User: The target is a bacterial PIN domain nuclease, with this sequence: MEPVKETVSGFLIDTHVLLWWLFDDPKLSGMAHDVIQMPDNTILVSSASGWEIATKYRLGKLPHAGEVARNLPSMLRKSRIGVLPITMEHALAAGALPGPHRDPFDRMLIAQGQIEGLPIVTSDHAFKQYPVKIIW
The starting design is a 75-residue minibinder: MSEEQIKIFERQEKEIKKLEKDLGIEIIDWEKLKKKFEKLAEENPEKAQLILIELNILIRQLEILKREIERRRRR

In silico complex, binder last:
Amino acid sequence: MEPVKETVSGFLIDTHVLLWWLFDDPKLSGMAHDVIQMPDNTILVSSASGWEIATKYRLGKLPHAGEVARNLPSMLRKSRIGVLPITMEHALAAGALPGPHRDPFDRMLIAQGQIEGLPIVTSDHAFKQYPVKIIW
Amino acid sequence: MSEEQIKIFERQEKEIKKLEKDLGIEIIDWEKLKKKFEKLAEENPEKAQLILIELNILIRQLEILKREIERRRRR
């Protein structure tokens, strides 16, 4: 098979980082803000974050994210933030992760970060339990 | 909520004005937008939030444009 995709490089941001960045929320750390704003950096968001936003908005857990839930693809395109799709390999690896962490969206990001070799921009210390690079 | 939104707007205004100056362009009528934003932040915070999102996206777009122009002009 000839078509091996070029190595994916960049920074995978978690759902809260994406929302804090979109809202220009000061909870976003200075380092995370600088990483995202640097024009030469490739910034990726997982399809899992879209699923998480839509789910949590429907459940009332993100009441101010309605415009984001409706318009996220356009917002990502305008911002030149890429989408990291979920593959079967990602899905199986996320399901198989060891340990007690139960949030399926976080498990997907961890699996994708490991498989794609991407550092994850996140404030969640739970990610440190896994062999992925964390930026905050 | 509306106080936080106003603080964010003012930070974005300052940053975009700097980028407009650096690029030699004038994109936004700030007097008009500020009046509209302050009214929306009081009356419809969800629409005010959308303005903040669009301004933050604009900041990124302008930073990308500035980087590209600087590269080309140095050649």
Where does it sit?

Model: Mostly, the binder's third helix lies across the target's hydrophobic Trp21, Leu22, Phe23 and Met75, and reaches charged residues including Glu67, Lys78, Arg80 and Asp40. Its first helix meets target Asp24. All structures and binding effects here are computed, not measured, however believable they seem.

User: The first round swaps binder Glu38 to Ile, Leu50 to Gln and Gln61 to Ile. Glu38 has no regular partner, Leu50 rests on target Glu67, and Gln61 hydrogen-bonds to the backbone of target Lys78. What happens?

Model: Predicted binding is weaker, and the binder cannot be placed reliably. Isoleucine's side chain cannot make that hydrogen bond, but any of the swaps could be responsible. The starting design remains the baseline, the best so far.

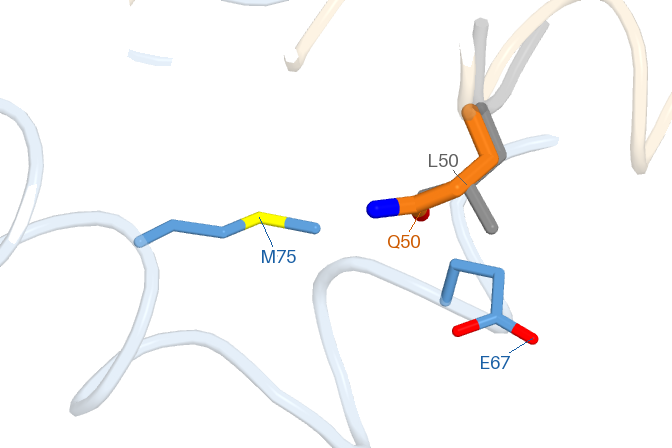
Leu50 to Gln near target Glu67 and Met75, with the old side chain gray, the new one orange and target residues blue. Throughout, dashed lines are the polar contacts of just the one model drawn; a bond that most other predictions lack is treated as absent in the text.

User: What about Ile8 to Phe, Leu52 to Val and Gln61 to Arg? Ile8 touches target Asp24, Leu52 has no lasting contact, and Gln61 bonds to target Lys78.

Model: The modelled interaction gets much weaker, with no dependable pose. Arginine beside a lysine might be repelled, though these swaps cannot be separated.

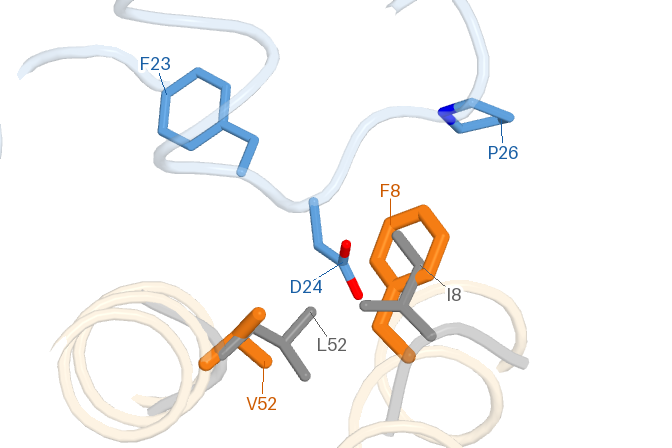
Ile8 to Phe and Leu52 to Val, with target Phe23, Asp24 and Pro26.

User: Next come Gln49 to Glu, Ile57 to Lys and Ile64 to Ala. The originals lie against target Phe23, Met75 with Lys78, and Arg80, respectively.

Model: Predicted binding is far weaker, and the placement is uncertain. Two hydrophobic side chains go at once, which could cost packing, but neither can be singled out.

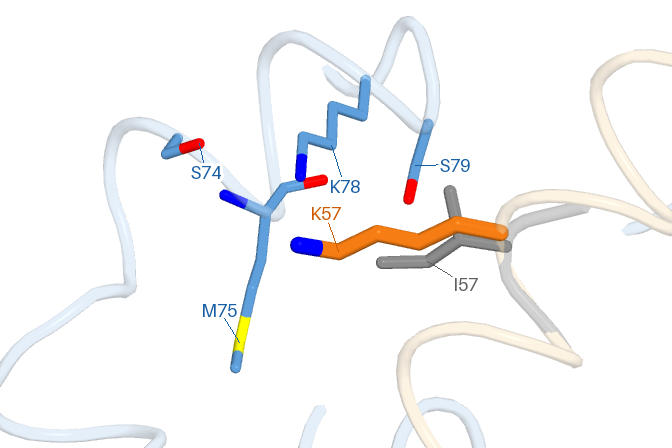
Ile57 to Lys, overlaid on the baseline pose, with target Ser74, Met75, Lys78 and Ser79.

User: And Ile53 to Val? Ile53 nestles among target Leu22, Phe23 and Met75.

Model: The modelled interaction is essentially unchanged, so the baseline stays. Valine reaches the same residues, suggesting that this greasy patch accepts a slightly smaller branched side chain.

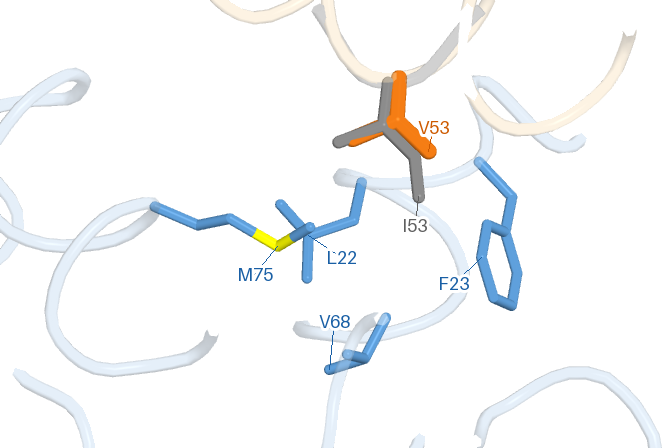
Ile53 to Val, with target Leu22, Phe23, Val68 and Met75.

User: Take Met1 to Leu, Ile57 to Val and Ile64 to Leu. Met1 has no steady partner, Ile57 meets target Met75 and Lys78, and Ile64 meets target Arg80.

Model: Conservative as these look, predicted binding is much weaker and no convincing pose emerges. Exact shape may matter at 57 or 64, though neither is isolated here.

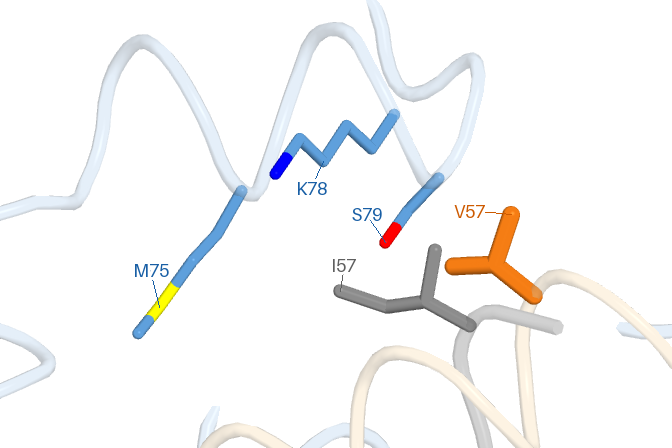
Ile57 to Val, with target Met75, Lys78 and Ser79.

User: How does Ile57 to Lys do alone, at that contact with target Met75 and Lys78?

Model: This one swap makes the modelled interaction far weaker and leaves the pose undetermined. Lysine probably brings an unwelcome charge against Met75 and close to positive Lys78. It could account for the earlier round containing it.

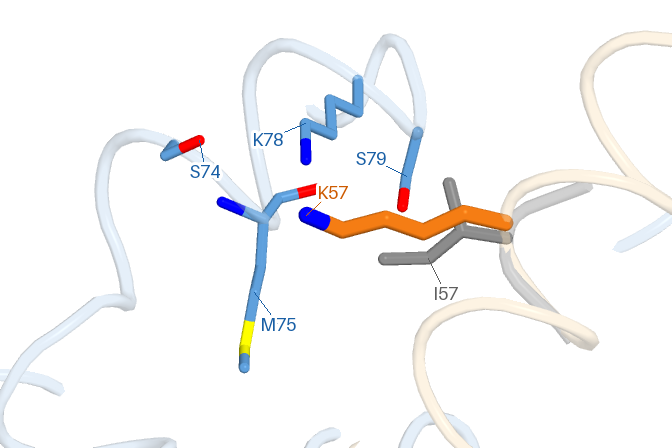
Ile57 to Lys, superimposed on the baseline pose, with target Ser74, Met75, Lys78 and Ser79.

User: Suppose Ile57 to Lys comes with Gln12 to Tyr and Arg67 to Lys. Gln12 hydrogen-bonds to target Asp24, and Arg67 forms a salt bridge with target Asp40.

Model: Again predicted binding is much weaker, without a trustworthy pose. Lys57 does that alone, so we learn only that its companions do not rescue it.

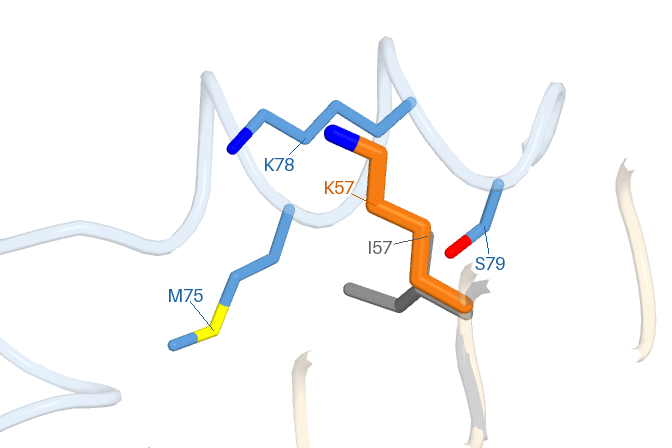
Ile57 to Lys, set on the baseline pose, with target Met75, Lys78 and Ser79.

User: Now Asn56 to Gln. Asn56 hydrogen-bonds to the backbone of target Trp21 and touches Trp21 and Asp24.

Model: The modelled interaction gets stronger, making this the baseline. The pose shifts, and Gln56 keeps only the Asp24 contact. Binder Glu46 gains a hydrogen bond to target Tyr57, and both it and binder Lys47 approach target Glu67, a like charge for Glu46. Meanwhile binder Ile8, Arg11 and Gln12 lose contacts with Asp24. The longer side chain may reseat the helix, but this mixed exchange does not clearly explain the gain.

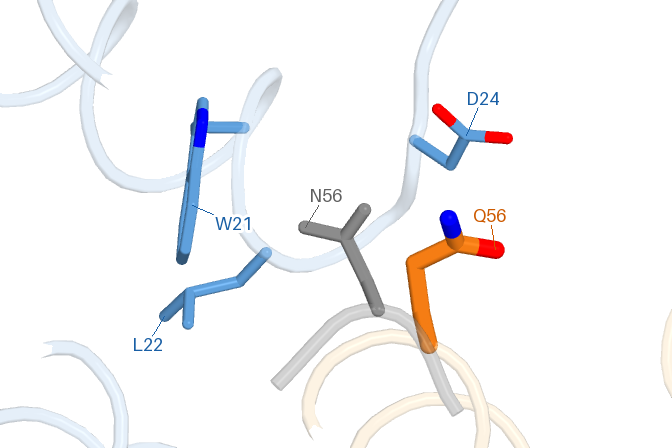
Asn56 to Gln, with target Trp21, Leu22 and Asp24.

User: What about Glu63 to Leu? Glu63 only grazes target Gln37.

Model: Predicted binding is stronger, and Leu63 joins Gln56 in the baseline. Leucine settles against Gln37, probably covering its carbon stem without burying a charge. Binder Gln56 now touches target Trp21 and bonds to its backbone, and Ile8 returns to Asp24, while the Glu46 bond to Tyr57 and the Lys47 contacts with Glu67 disappear.

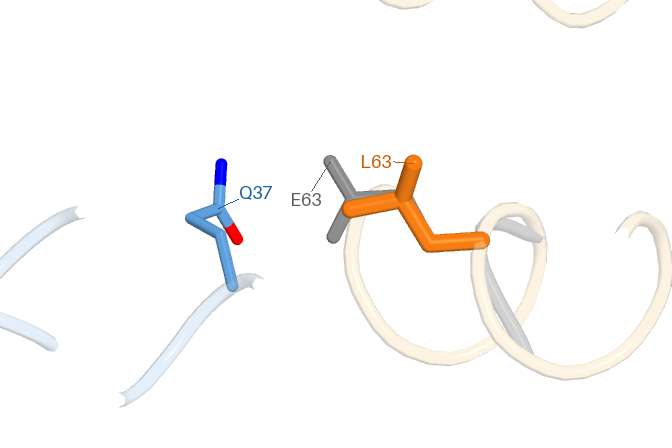
Glu63 to Leu beside target Gln37, with the old binder overlaid on the new pose.

User: Then Ile59 to Leu, Arg67 to Lys and Arg71 to His. Ile59 brushes target Gln37, both arginines pair with target Asp40, and Arg67 also lies against Pro39 and Asp40.

Model: The modelled interaction gets weaker. Leu59 still just skims Gln37. Lys67 keeps the salt bridge and the Pro39 contact but no longer packs against Asp40, and the mostly neutral His71 loses its partner. A looser hold on Asp40 is a plausible cause.

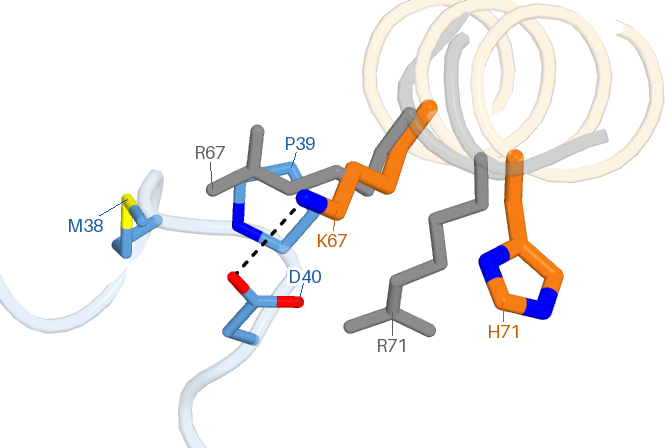
Arg67 to Lys and Arg71 to His, with target Met38, Pro39 and Asp40.

User: Glu54 has a salt bridge with target Lys78. What does Glu54 to Asp do?

Model: Predicted binding holds about level, and the baseline stands. The shorter aspartate loses the bridge, so that pairing seems to contribute little.

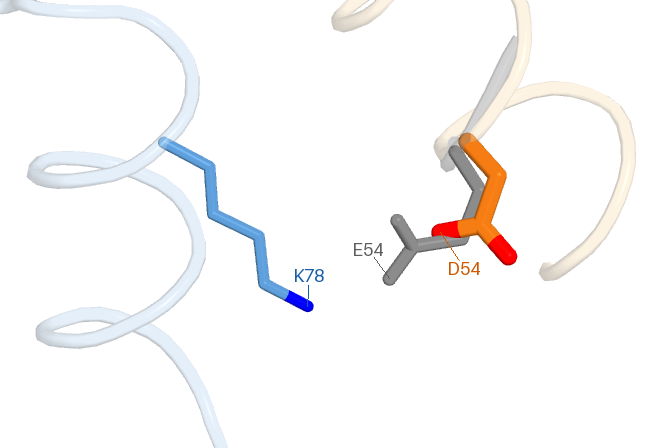
Glu54 to Asp, with target Lys78.

User: And Glu46 to Asp? In this baseline Glu46 has no persistent target contact.

Model: There is no real change in the modelled interaction. Aspartate finds no partner either and carries the same charge, so Glu46 stays.

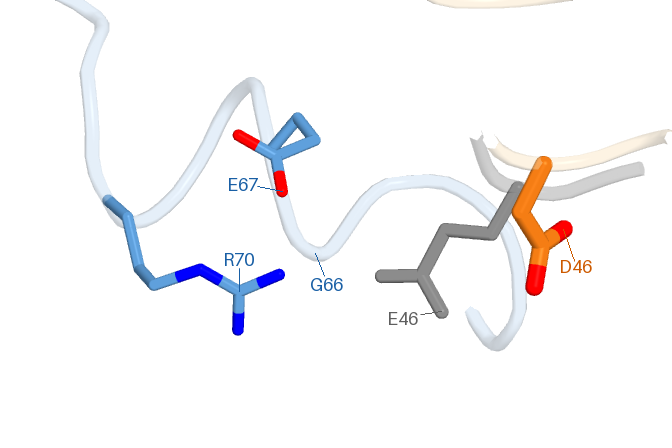
Glu46 to Asp, with target Gly66, Glu67 and Arg70.

User: How about Leu63 to Phe, where leucine leans on target Gln37?

Model: Predicted binding comes out weaker. Phenylalanine still meets Gln37, so the contacts alone do not explain it. Perhaps a broad, rigid ring fits this spot less well than leucine.

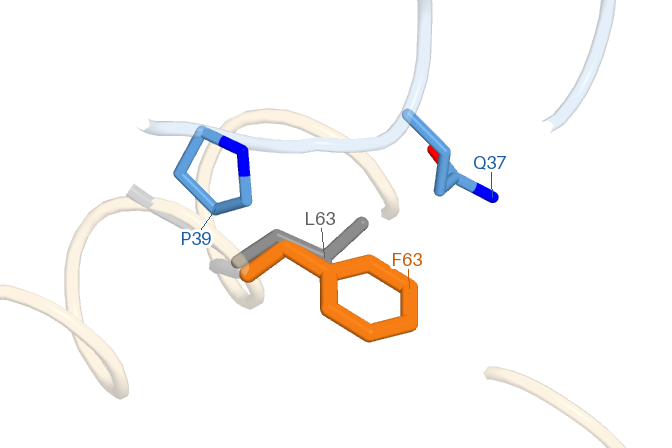
Leu63 to Phe, with target Gln37 and Pro39.

User: Next is Glu68 to Met, at a position with no stable target contact.

Model: The modelled interaction stays much the same, as does the baseline. Methionine gains no partner, and binder Gln56 loses a touch on target Leu22 at no evident cost.

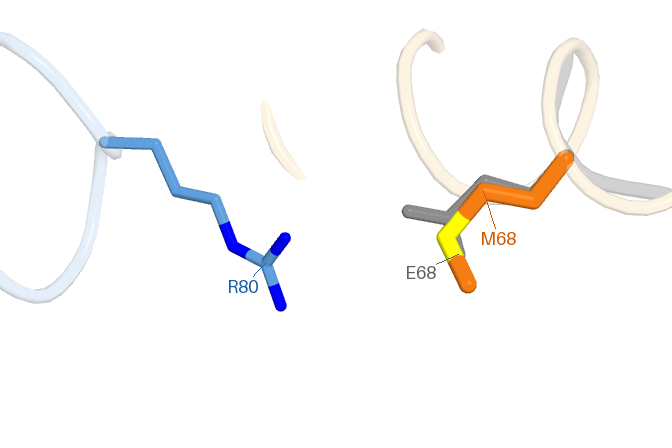
Glu68 to Met, with target Arg80.

User: What of Arg67 to Val? Arg67 lies along target Pro39 and Asp40, pairing with the latter's charge.

Model: With valine, predicted binding is weaker. It still touches Pro39 but loses Asp40 entirely, which suggests this position needs length and positive charge.

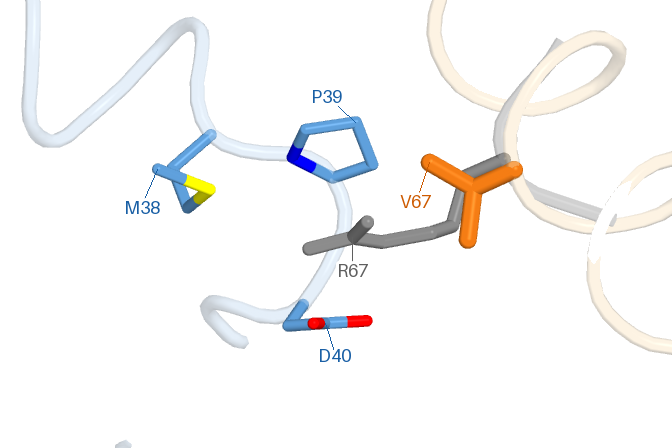
Arg67 to Val, with target Met38, Pro39 and Asp40.

User: Consider Phe37 to Met, Gln49 to Arg and Arg71 to Lys. Binder Phe37 makes no steady target contact, Gln49 rests on target Phe23, and Arg71 pairs with target Asp40.

Model: The modelled interaction gets stronger, and all three enter the baseline. Arg49 trades Phe23 for packing and a hydrogen bond with target His64. Lys71 keeps the salt bridge, Met37 stays without a partner, and binder Ile57 gains target Leu22. The reach to His64 may help, but no swap can take the credit alone.

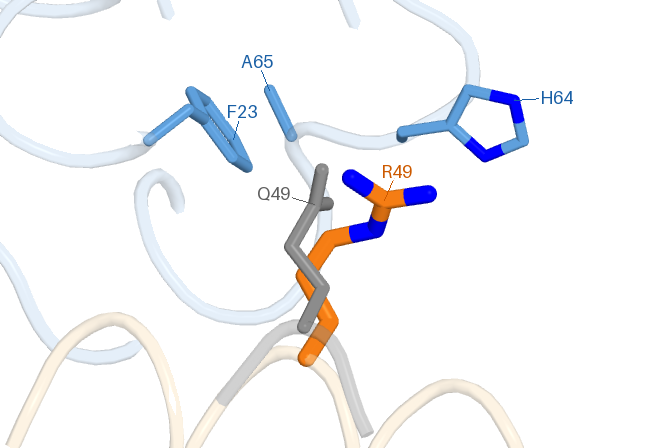
Gln49 to Arg, with target Phe23, His64 and Ala65.

User: Which design is best overall?

Model: That one, carrying Met37, Arg49, Gln56, Leu63 and Lys71. Its predicted binding is far stronger than the starting design's, and its interface is modelled with confidence.
Its sequence is: MSEEQIKIFERQEKEIKKLEKDLGIEIIDWEKLKKKMEKLAEENPEKARLILIELQILIRQLLILKREIEKRRRR

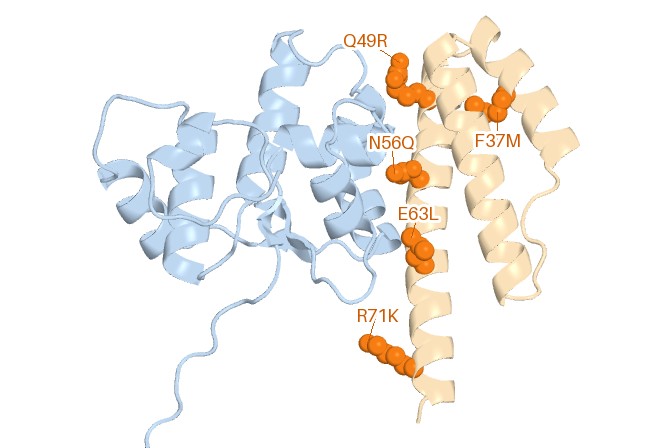
The final complex, with the target pale blue, the binder pale orange and side chains changed from the start as orange spheres.

User: So what does this target want from a binder?

Model: The predictions favor a helix with a hydrophobic center: isoleucine or valine at binder position 53 and isoleucine at 57, covering target Leu22, Phe23 and Met75. Gln56 suits target Trp21 and Asp24, and leucine at 63 suits Gln37 better than glutamate or phenylalanine does.

Around these, binder Arg60 and Gln61 hydrogen-bond to the target backbone, Ile64 covers target Pro39 and Arg80, and Ile8 and Arg11 hold Asp24, though none is varied alone. Long, positive side chains at 67 and 71 appear to suit target Asp40, and Arg49 reaches His64. In the final model, binder Glu46 and Glu68 pair with target Arg70 and Arg80, but earlier swaps there, and at 54, make little difference.

Above all, the predictions argue against lysine at 57, and then against a bulky ring at 63 or a short, uncharged side chain at 67.